Biochemist: The target is a 2Fe-2S ferredoxin-type domain-containing protein from Hymenobacteraceae: MPNLVVQNLANRVVKVAQGQTLLKALQADYIDWMHACGAKGRCTTCRLVVVEGLQHFGPLTESEEKCRAKGRLNDNERLACQCTLTGGDAIGLVPEQTKLPHLTYTD

The starting antibody Fv is: VH: QITLKESGPTLVKPTQTLTLTCTVSGFSLTDYGVHWIRQPPGKALEWLGVIFWNGPKVYNAAFMSRLTITKDNSKNQVVLTMNNMDPVDTATYYCARTSDDGYNIGYWGQGTLVTVSS VL: DIQMTQSPSSLSASVGDRVTITCKASQDTKGEVAWYQQKPGKAPKLLIYDDDERATGVPDRFSGSGYGTDFTFTISSLQPEDIATYFCQQSYSLRFTFGQGTKLEIK

Folding the sequences together gives this model.
Amino acid sequence: MPNLVVQNLANRVVKVAQGQTLLKALQADYIDWMHACGAKGRCTTCRLVVVEGLQHFGPLTESEEKCRAKGRLNDNERLACQCTLTGGDAIGLVPEQTKLPHLTYTD
Amino acid sequence: QITLKESGPTLVKPTQTLTLTCTVSGFSLTDYGVHWIRQPPGKALEWLGVIFWNGPKVYNAAFMSRLTITKDNSKNQVVLTMNNMDPVDTATYYCARTSDDGYNIGYWGQGTLVTVSS
Amino acid sequence: DIQMTQSPSSLSASVGDRVTITCKASQDTKGEVAWYQQKPGKAPKLLIYDDDERATGVPDRFSGSGYGTDFTFTISSLQPEDIATYFCQQSYSLRFTFGQGTKLEIK
């Protein structure tokens, strides 16, 4: 079962089940993560900046491909509501623009 | 049908506290945040803040010293409280929700004009 | 905070004219820009999101585009019912900011 490490949340470790989106895994660990469009892949507020392990993510979804084609999603970013981990562990961080005020970030 | 409706006083004296209630229907406050936006007569829209589905709040820095947003999920109500009102705070106040197509405002309340005068 | 500078502040045009309104962002928004129409005495209405996507039910004479930090809203053939004030808005940050507005009048 791959682990996601959220670097700027004090290196918090989140287990991600096969086929589980990162957002569902974060929610299962009671980690608040922005998702303004209701996790429908129609916005980028659920972005994860991937620091390490980008090759371990499942394929881009159609929603993610649309965002990337329009320049709304960088090559090192995935949408947490869309993406999965299939090939191993990853390290990511919460973008500055979507940080929530009640959480303490370590960057 | 998604609706938001602002209610509260339409006239407030300077230094008093404004309290406005947004009553929502057609969606759950546990699924969506609610934004407050105001517009002084003849002027630009001014974002005040948001309370998110899980309770966190983000305020416009210019207002954060006198602004509080709270909610009651079971009553479908979001409450704006703004202390120390001044005539420059005369505006139409809107509560609003994001569309299902992104982080933008797809649903607006009708707005309520709040006049601040002595 | 991301500032949105909108121009012109007011505009007068004839029915059938092509109308163009611009907004400039103070920093990168990744195309997370919306345009709203506000008719006198009414709440704003979302017309365009993600710089070029038309909201449901919005006539195709309304369009948007963006390049870098410069965003353009166009009415291809002005109609009498398009008398309104138009606002741009960035939503890349959790804290929304609006342009100053453009009041559109018919000659």
């Amino acid at each position: 079962m791959p682990n996601l490490v959220v670097q700027n949340l004090a290196n918090r470790v989140v287990k991600v089940a096969q086929g589980q989106t990162l957002l569902k895994a974060l929610q299962a660990d009671y980690i608040d993560w922005m998702h303004a469009c209701g996790a429908k892949g129609r916005c980028t507020t659920c972005r994860l900046v991937v620091v390490e392990g980008l090759q371990h993510f499942g394929p881009l979804t159609e929603s993610e491909e649309k965002c990337r084609a329009k320049g709304r999603l960088n090559d090192n970013e995935r949408l947490a509501c869309q993406c999965t981990l299939t090939g191993g562990d990853a390290i990511g961080l919460v973008p500055e623009q979507t940080k929530l005020p009640h959480l303490t970030y370590t960057d | 049908q998604i609706t938001l409706k602002e209610s509260g006083p339409t006239l407030v004296k300077p230094t008093q506290t404004l309290t406005l209630t947004c009553t929502v229907s057609g969606f759950s406050l546990t699924d969506y945040g609610v934004h407050w936006i105001r517009q002084p007569p003849g002027k630009a829209l001014e974002w005040l803040g948001v309370i998110f589905w899980n309770g966190p709040k983000v305020y416009n820095a210019a207002f954060m010293s006198r602004l509080t947003i709270t909610k009651d999920n079971s009553k479908n109500q979001v409450v704006l409280t703004m202390n120390n009102m001044d005539p420059v705070d005369t505006a139409t106040y809107y509560c609003a929700r994001t569309s299902d197509d992104g982080y933008n405002i797809g649903y607006w309340g009708q707005g309520t004009l709040v006049t601040v005068s002595s | 905070d991301i500032q949105m500078t909108q121009s012109p502040s007011s505009l007068s045009a004839s029915v059938g004219d092509r109308v163009t309104i611009t907004c400039k962002a103070s920093q990168d928004t990744k195309g997370e820009v919306a345009w709203y129409q506000q008719k006198p005495g009414k709440a704003p209405k979302l017309l365009i999101y993600d710089d070029d996507e038309r909201a449901t039910g919005v006539p195709d004479r309304f369009s948007g585009s963006g390049y870098g930090t410069d965003f353009t809203f166009t009415i291809s053939s002005l109609q009498p019912e398009d008398i309104a004030t138009y606002f741009c808005q960035q939503s890349y940050s959790l804290r929304f900011t609006f342009g100053q507005g453009t009041k559109l009048e018919i000659k």

Structural biologist: All the structures and binding outcomes we discuss are computed, not measured.

Biochemist: Numbering sequentially along each chain, with H: and L: marking the antibody and target residues unprefixed, what about K to Q at position L:30 plus E to H at position L:32?

Structural biologist: L:K30 hydrogen-bonds to N74, while L:E32 hydrogen-bonds to T44 and salt-bridges R72. The pair is expected to hurt. No reliable pose emerges; losing the acid beside R72 may matter, but either swap could be responsible.

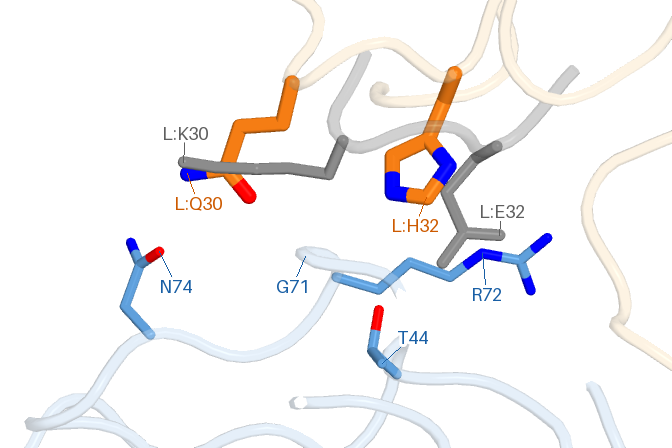
The L:Q30 and L:H32 swaps near T44, R72 and N74, with old side chains gray, new ones orange and target residues blue. Here and below, any dashes link polar atoms that lie close in one sampled model; the description keeps to bonds found in a majority of the models.

Biochemist: And Y to F at position L:92 with L to Y at position L:94?

Structural biologist: L:Y92 rests against R47 and Q97, and L:L94 against M34 and T98. This mutant is predicted to be tolerated, without gain. L:F92 keeps both contacts, suggesting the hydroxyl is dispensable, while L:Y94 retains M34 and hydrogen-bonds to the K99 backbone.

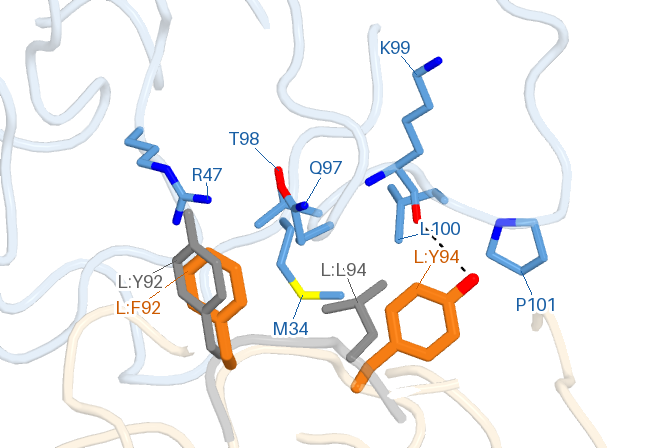
The L:F92 and L:Y94 swaps near M34, R47, Q97 and K99.

Biochemist: What about P to I at position H:56?

Structural biologist: The proline touches P101 and H102. The swap is expected to be neutral. Isoleucine meets D32, L100 and H102, but neighboring losses, including H:N54's hydrogen bond, may cancel any benefit.

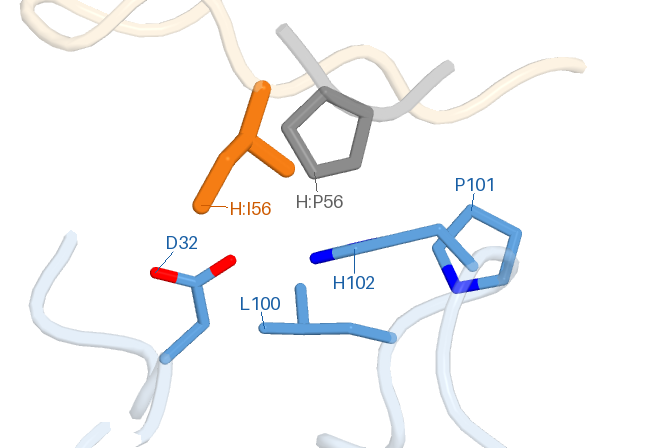
The H:I56 swap near D32, L100, P101 and H102.

Biochemist: How does E to D at position L:32 fare?

Structural biologist: Shortening this partner of T44 and R72 is predicted to be damaging. The pose is uncertain, but with charge preserved, reach probably matters.

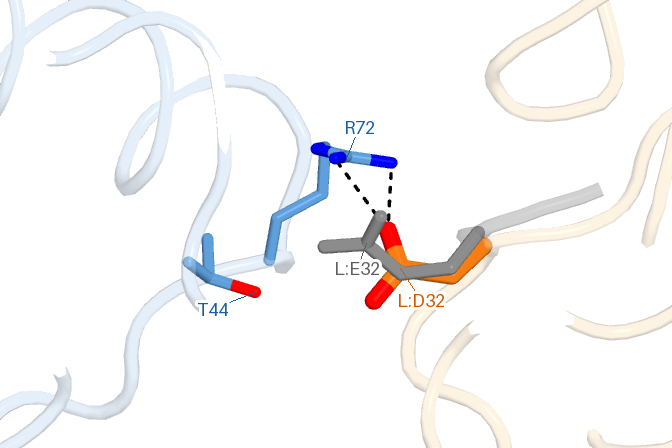
The L:D32 swap near T44 and R72.

Biochemist: And N to Y at position H:54?

Structural biologist: The asparagine hydrogen-bonds to the target's D32. Tyrosine is expected to hurt badly. There is no dependable structure, though a rigid aromatic ring may fit poorly beside that carboxylate.

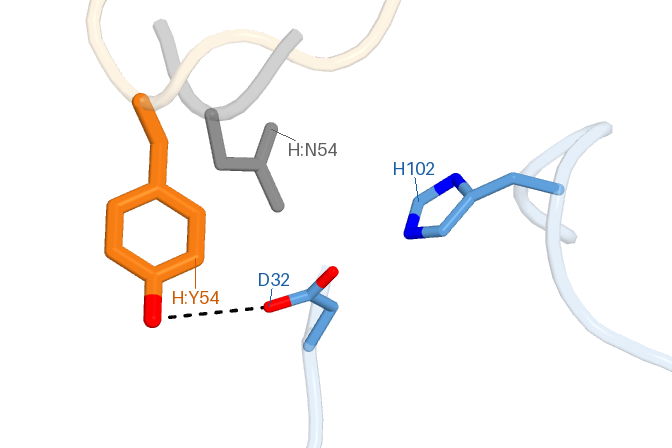
The H:Y54 swap near D32 and H102.

Biochemist: What about N to R at position H:54?

Structural biologist: This replacement for D32's partner is predicted to be tolerated, with no advantage. Flexible arginine salt-bridges D32, apparently trading one suitable polar contact for another.

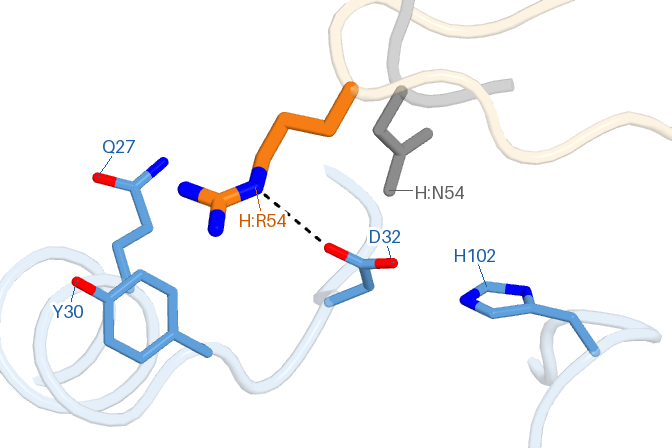
The H:R54 swap near Q27, Y30, D32 and H102.

Biochemist: And E to S at position L:32?

Structural biologist: Removing the glutamate that holds T44 and R72 is expected to hurt. Serine's contacts are unresolved, but it presumably lacks both the charge and the length needed here.

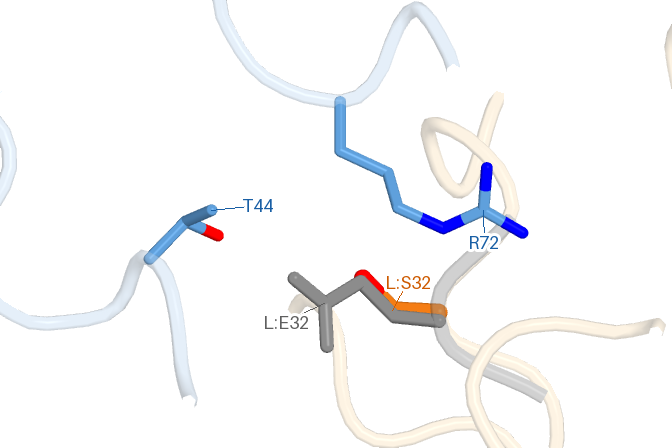
The L:S32 swap near T44 and R72.

Biochemist: What does G to M at position H:102 do?

Structural biologist: The glycine just brushes C37, R42 and C43. Methionine is predicted to be damaging. Without a trustworthy pose, I can only suspect there is too little room.

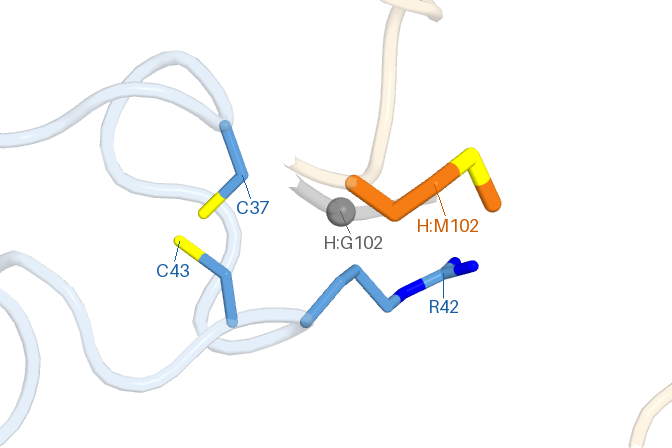
The H:M102 swap near C37, R42 and C43.

Biochemist: And D to Y at position H:100?

Structural biologist: The aspartate salt-bridges K40, and its backbone hydrogen-bonds to R42. Tyrosine is expected to hurt. Its placement is unclear, but this basic patch probably prefers an acid.

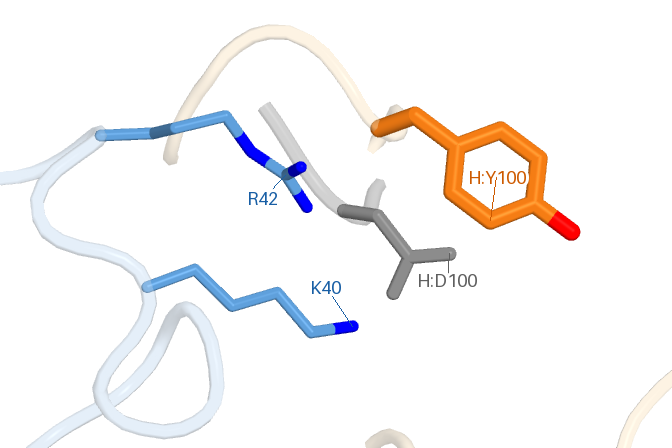
The H:Y100 swap near K40 and R42.

Biochemist: How about D to W at position L:52 with Y to W at position L:92?

Structural biologist: L:D52 salt-bridges K70, and L:Y92 lies against R47 and Q97. The combination is predicted to be damaging. No clear pose distinguishes lost charge from added bulk, so neither swap takes the blame alone.

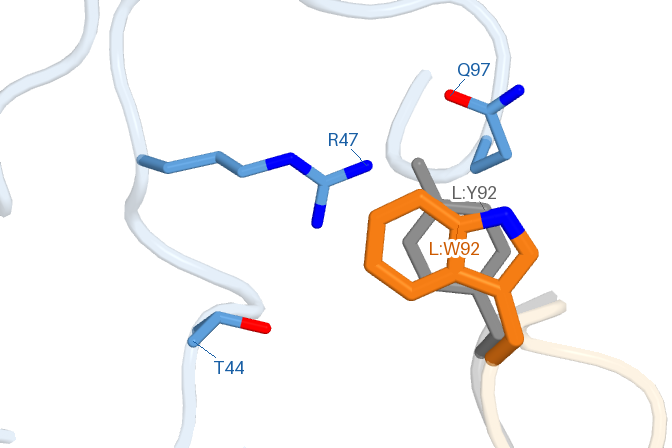
The L:W92 swap near T44, R47 and Q97.

Biochemist: And F to W at position H:52 with D to S at position H:101?

Structural biologist: H:F52 contacts M34 and L100, while H:D101 salt-bridges R42. The mutant is predicted to be tolerated but no better, so the starting design remains the current lead. Tryptophan touches M34 and A36, serine only grazes R42, and nearby gains and losses may balance.

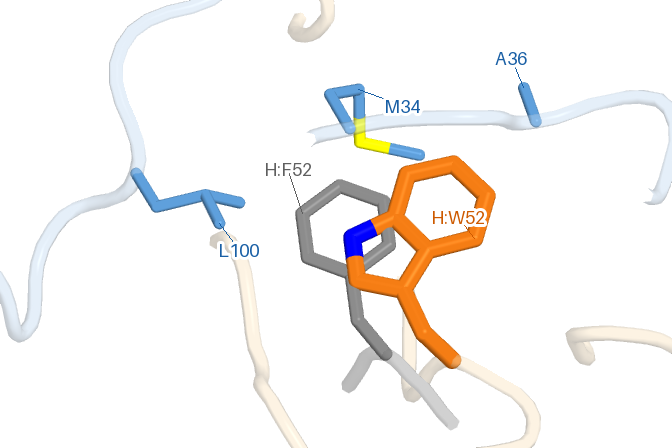
The H:W52 swap near M34, A36 and L100.

Biochemist: What about W to H at position H:53?

Structural biologist: The tryptophan lies along W33, M34 and H35. Histidine is expected to help, and this becomes the current lead. It nestles against H35 and hydrogen-bonds to it, while H:F52 exchanges L100 for A36. The smaller, polar ring may seat this loop better, despite the loss of H:N54's bond to D32.

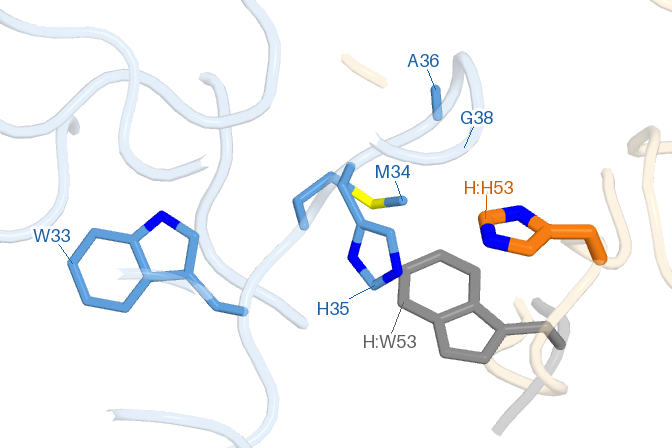
The H:H53 swap near W33, M34, H35 and A36.

Biochemist: On that lead, what about D to H at position H:101?

Structural biologist: The aspartate now only skims R42. The swap is predicted to be severely damaging in this background. No reliable pose results, and that faint contact doesn't explain the drop.

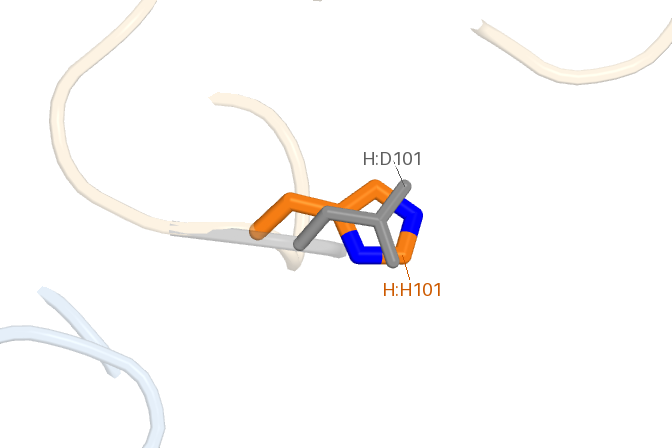
The H:H101 swap, with no target residue close enough to draw.

Biochemist: And K to R at position L:30?

Structural biologist: The lysine hydrogen-bonds to N74. Arginine is predicted to be advantageous and joins H:H53 in the current lead. It salt-bridges E77, leans on R72 and hydrogen-bonds to that residue's backbone. Its broad guanidinium can engage several partners, which probably outweighs sitting near the positive R47.

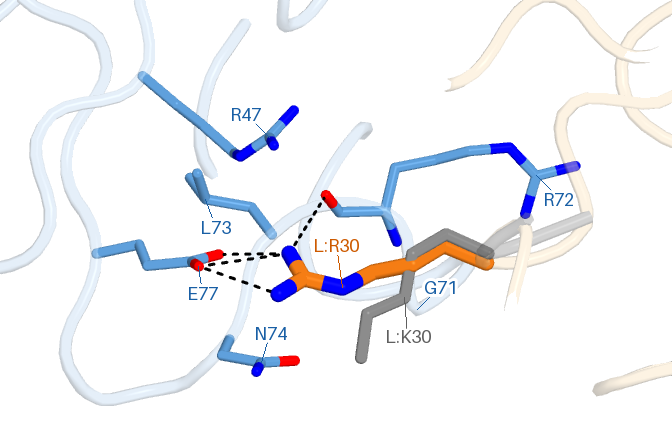
The L:R30 swap near R47, R72, N74 and E77.

Biochemist: What about T to Q at position H:98 with D to H at position H:101?

Structural biologist: In the current lead, the threonine has no persistent contact and the aspartate grazes R42. Together the swaps are expected to help, and both are carried forward. Glutamine touches A36 and hydrogen-bonds to its backbone, while histidine hardly reaches R42. H:D100 gains a salt bridge to R42, though H:H53 loses its hydrogen bond. Glutamine's reach may contribute, but it is never tried alone. Since the histidine swap fares badly by itself on the earlier lead, its effect seems to depend on context.

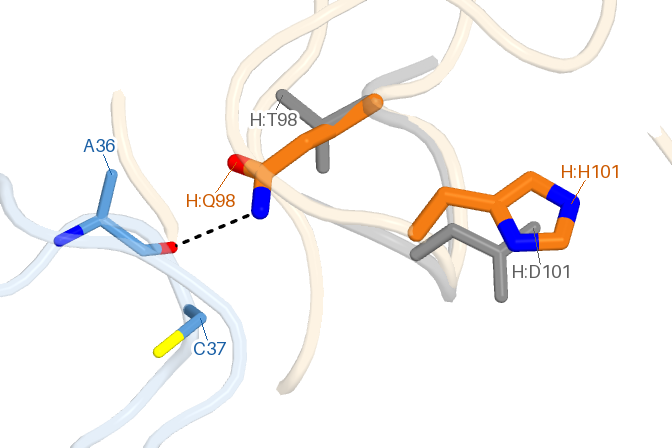
The H:Q98 and H:H101 swaps, shown with A36 and C37.

Biochemist: And R to V at position L:30?

Structural biologist: The arginine engages E77 and the R72 backbone. Valine is expected to hurt greatly. It makes no lasting target contact, probably being too short and nonpolar, and H:D100's salt bridge also disappears.

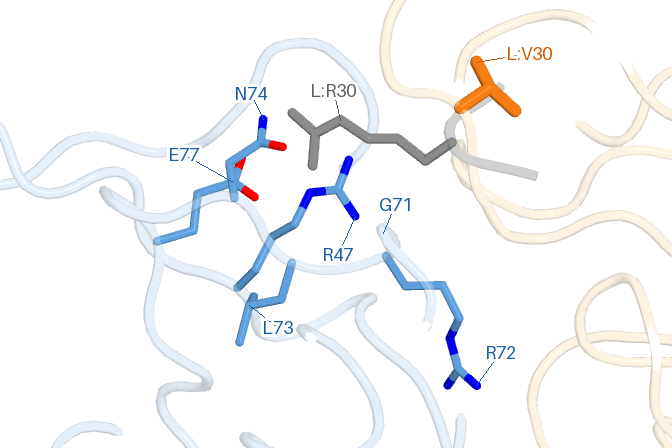
The L:V30 swap, shown with R47, R72 and E77.

Biochemist: What about D to P at position H:100?

Structural biologist: The aspartate now pairs with R42. Proline is predicted to be highly damaging. It only brushes C37 and R42; the missing charge is a likely cause, as with tyrosine, and proline may also constrain the loop.

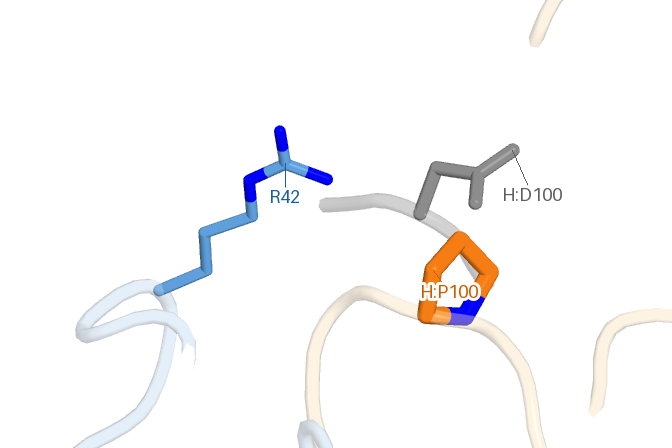
The H:P100 swap near R42.

Biochemist: Which design comes out best overall?

Structural biologist: The current lead, carrying H:H53, H:Q98, H:H101 and L:R30, is predicted to be far better than the start, with a confidently modelled interface: VH: QITLKESGPTLVKPTQTLTLTCTVSGFSLTDYGVHWIRQPPGKALEWLGVIFHNGPKVYNAAFMSRLTITKDNSKNQVVLTMNNMDPVDTATYYCARQSDHGYNIGYWGQGTLVTVSS VL: DIQMTQSPSSLSASVGDRVTITCKASQDTRGEVAWYQQKPGKAPKLLIYDDDERATGVPDRFSGSGYGTDFTFTISSLQPEDIATYFCQQSYSLRFTFGQGTKLEIK

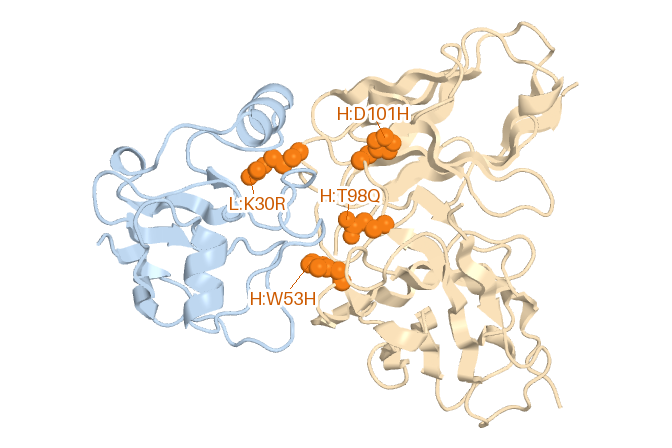
The whole final complex, with the target pale blue, the binder pale orange and changed side chains as orange spheres.

Biochemist: So what does this target want from a binder?

Structural biologist: The predictions favor acids facing its basic residues: H:D100 for R42, L:D50 and the full-length glutamate L:E32 for R72, and L:D52 and L:E53 for K70. They also favor arginine at L:30, reaching E77 and the R72 backbone.

Around the loop from M34 to G38, they favor an aromatic at H:52, histidine at H:53, and H:Q98 bonding to the A36 backbone, accompanied by H:H101. H:V58, H:Y103, L:Y92 and L:L94 supply further packing, and there is some latitude at H:56, L:92 and L:94.

They argue against shortening L:E32, removing the acid at H:100, or introducing H:H101 on its own, and against valine at L:30, tyrosine at H:54 and methionine at H:102.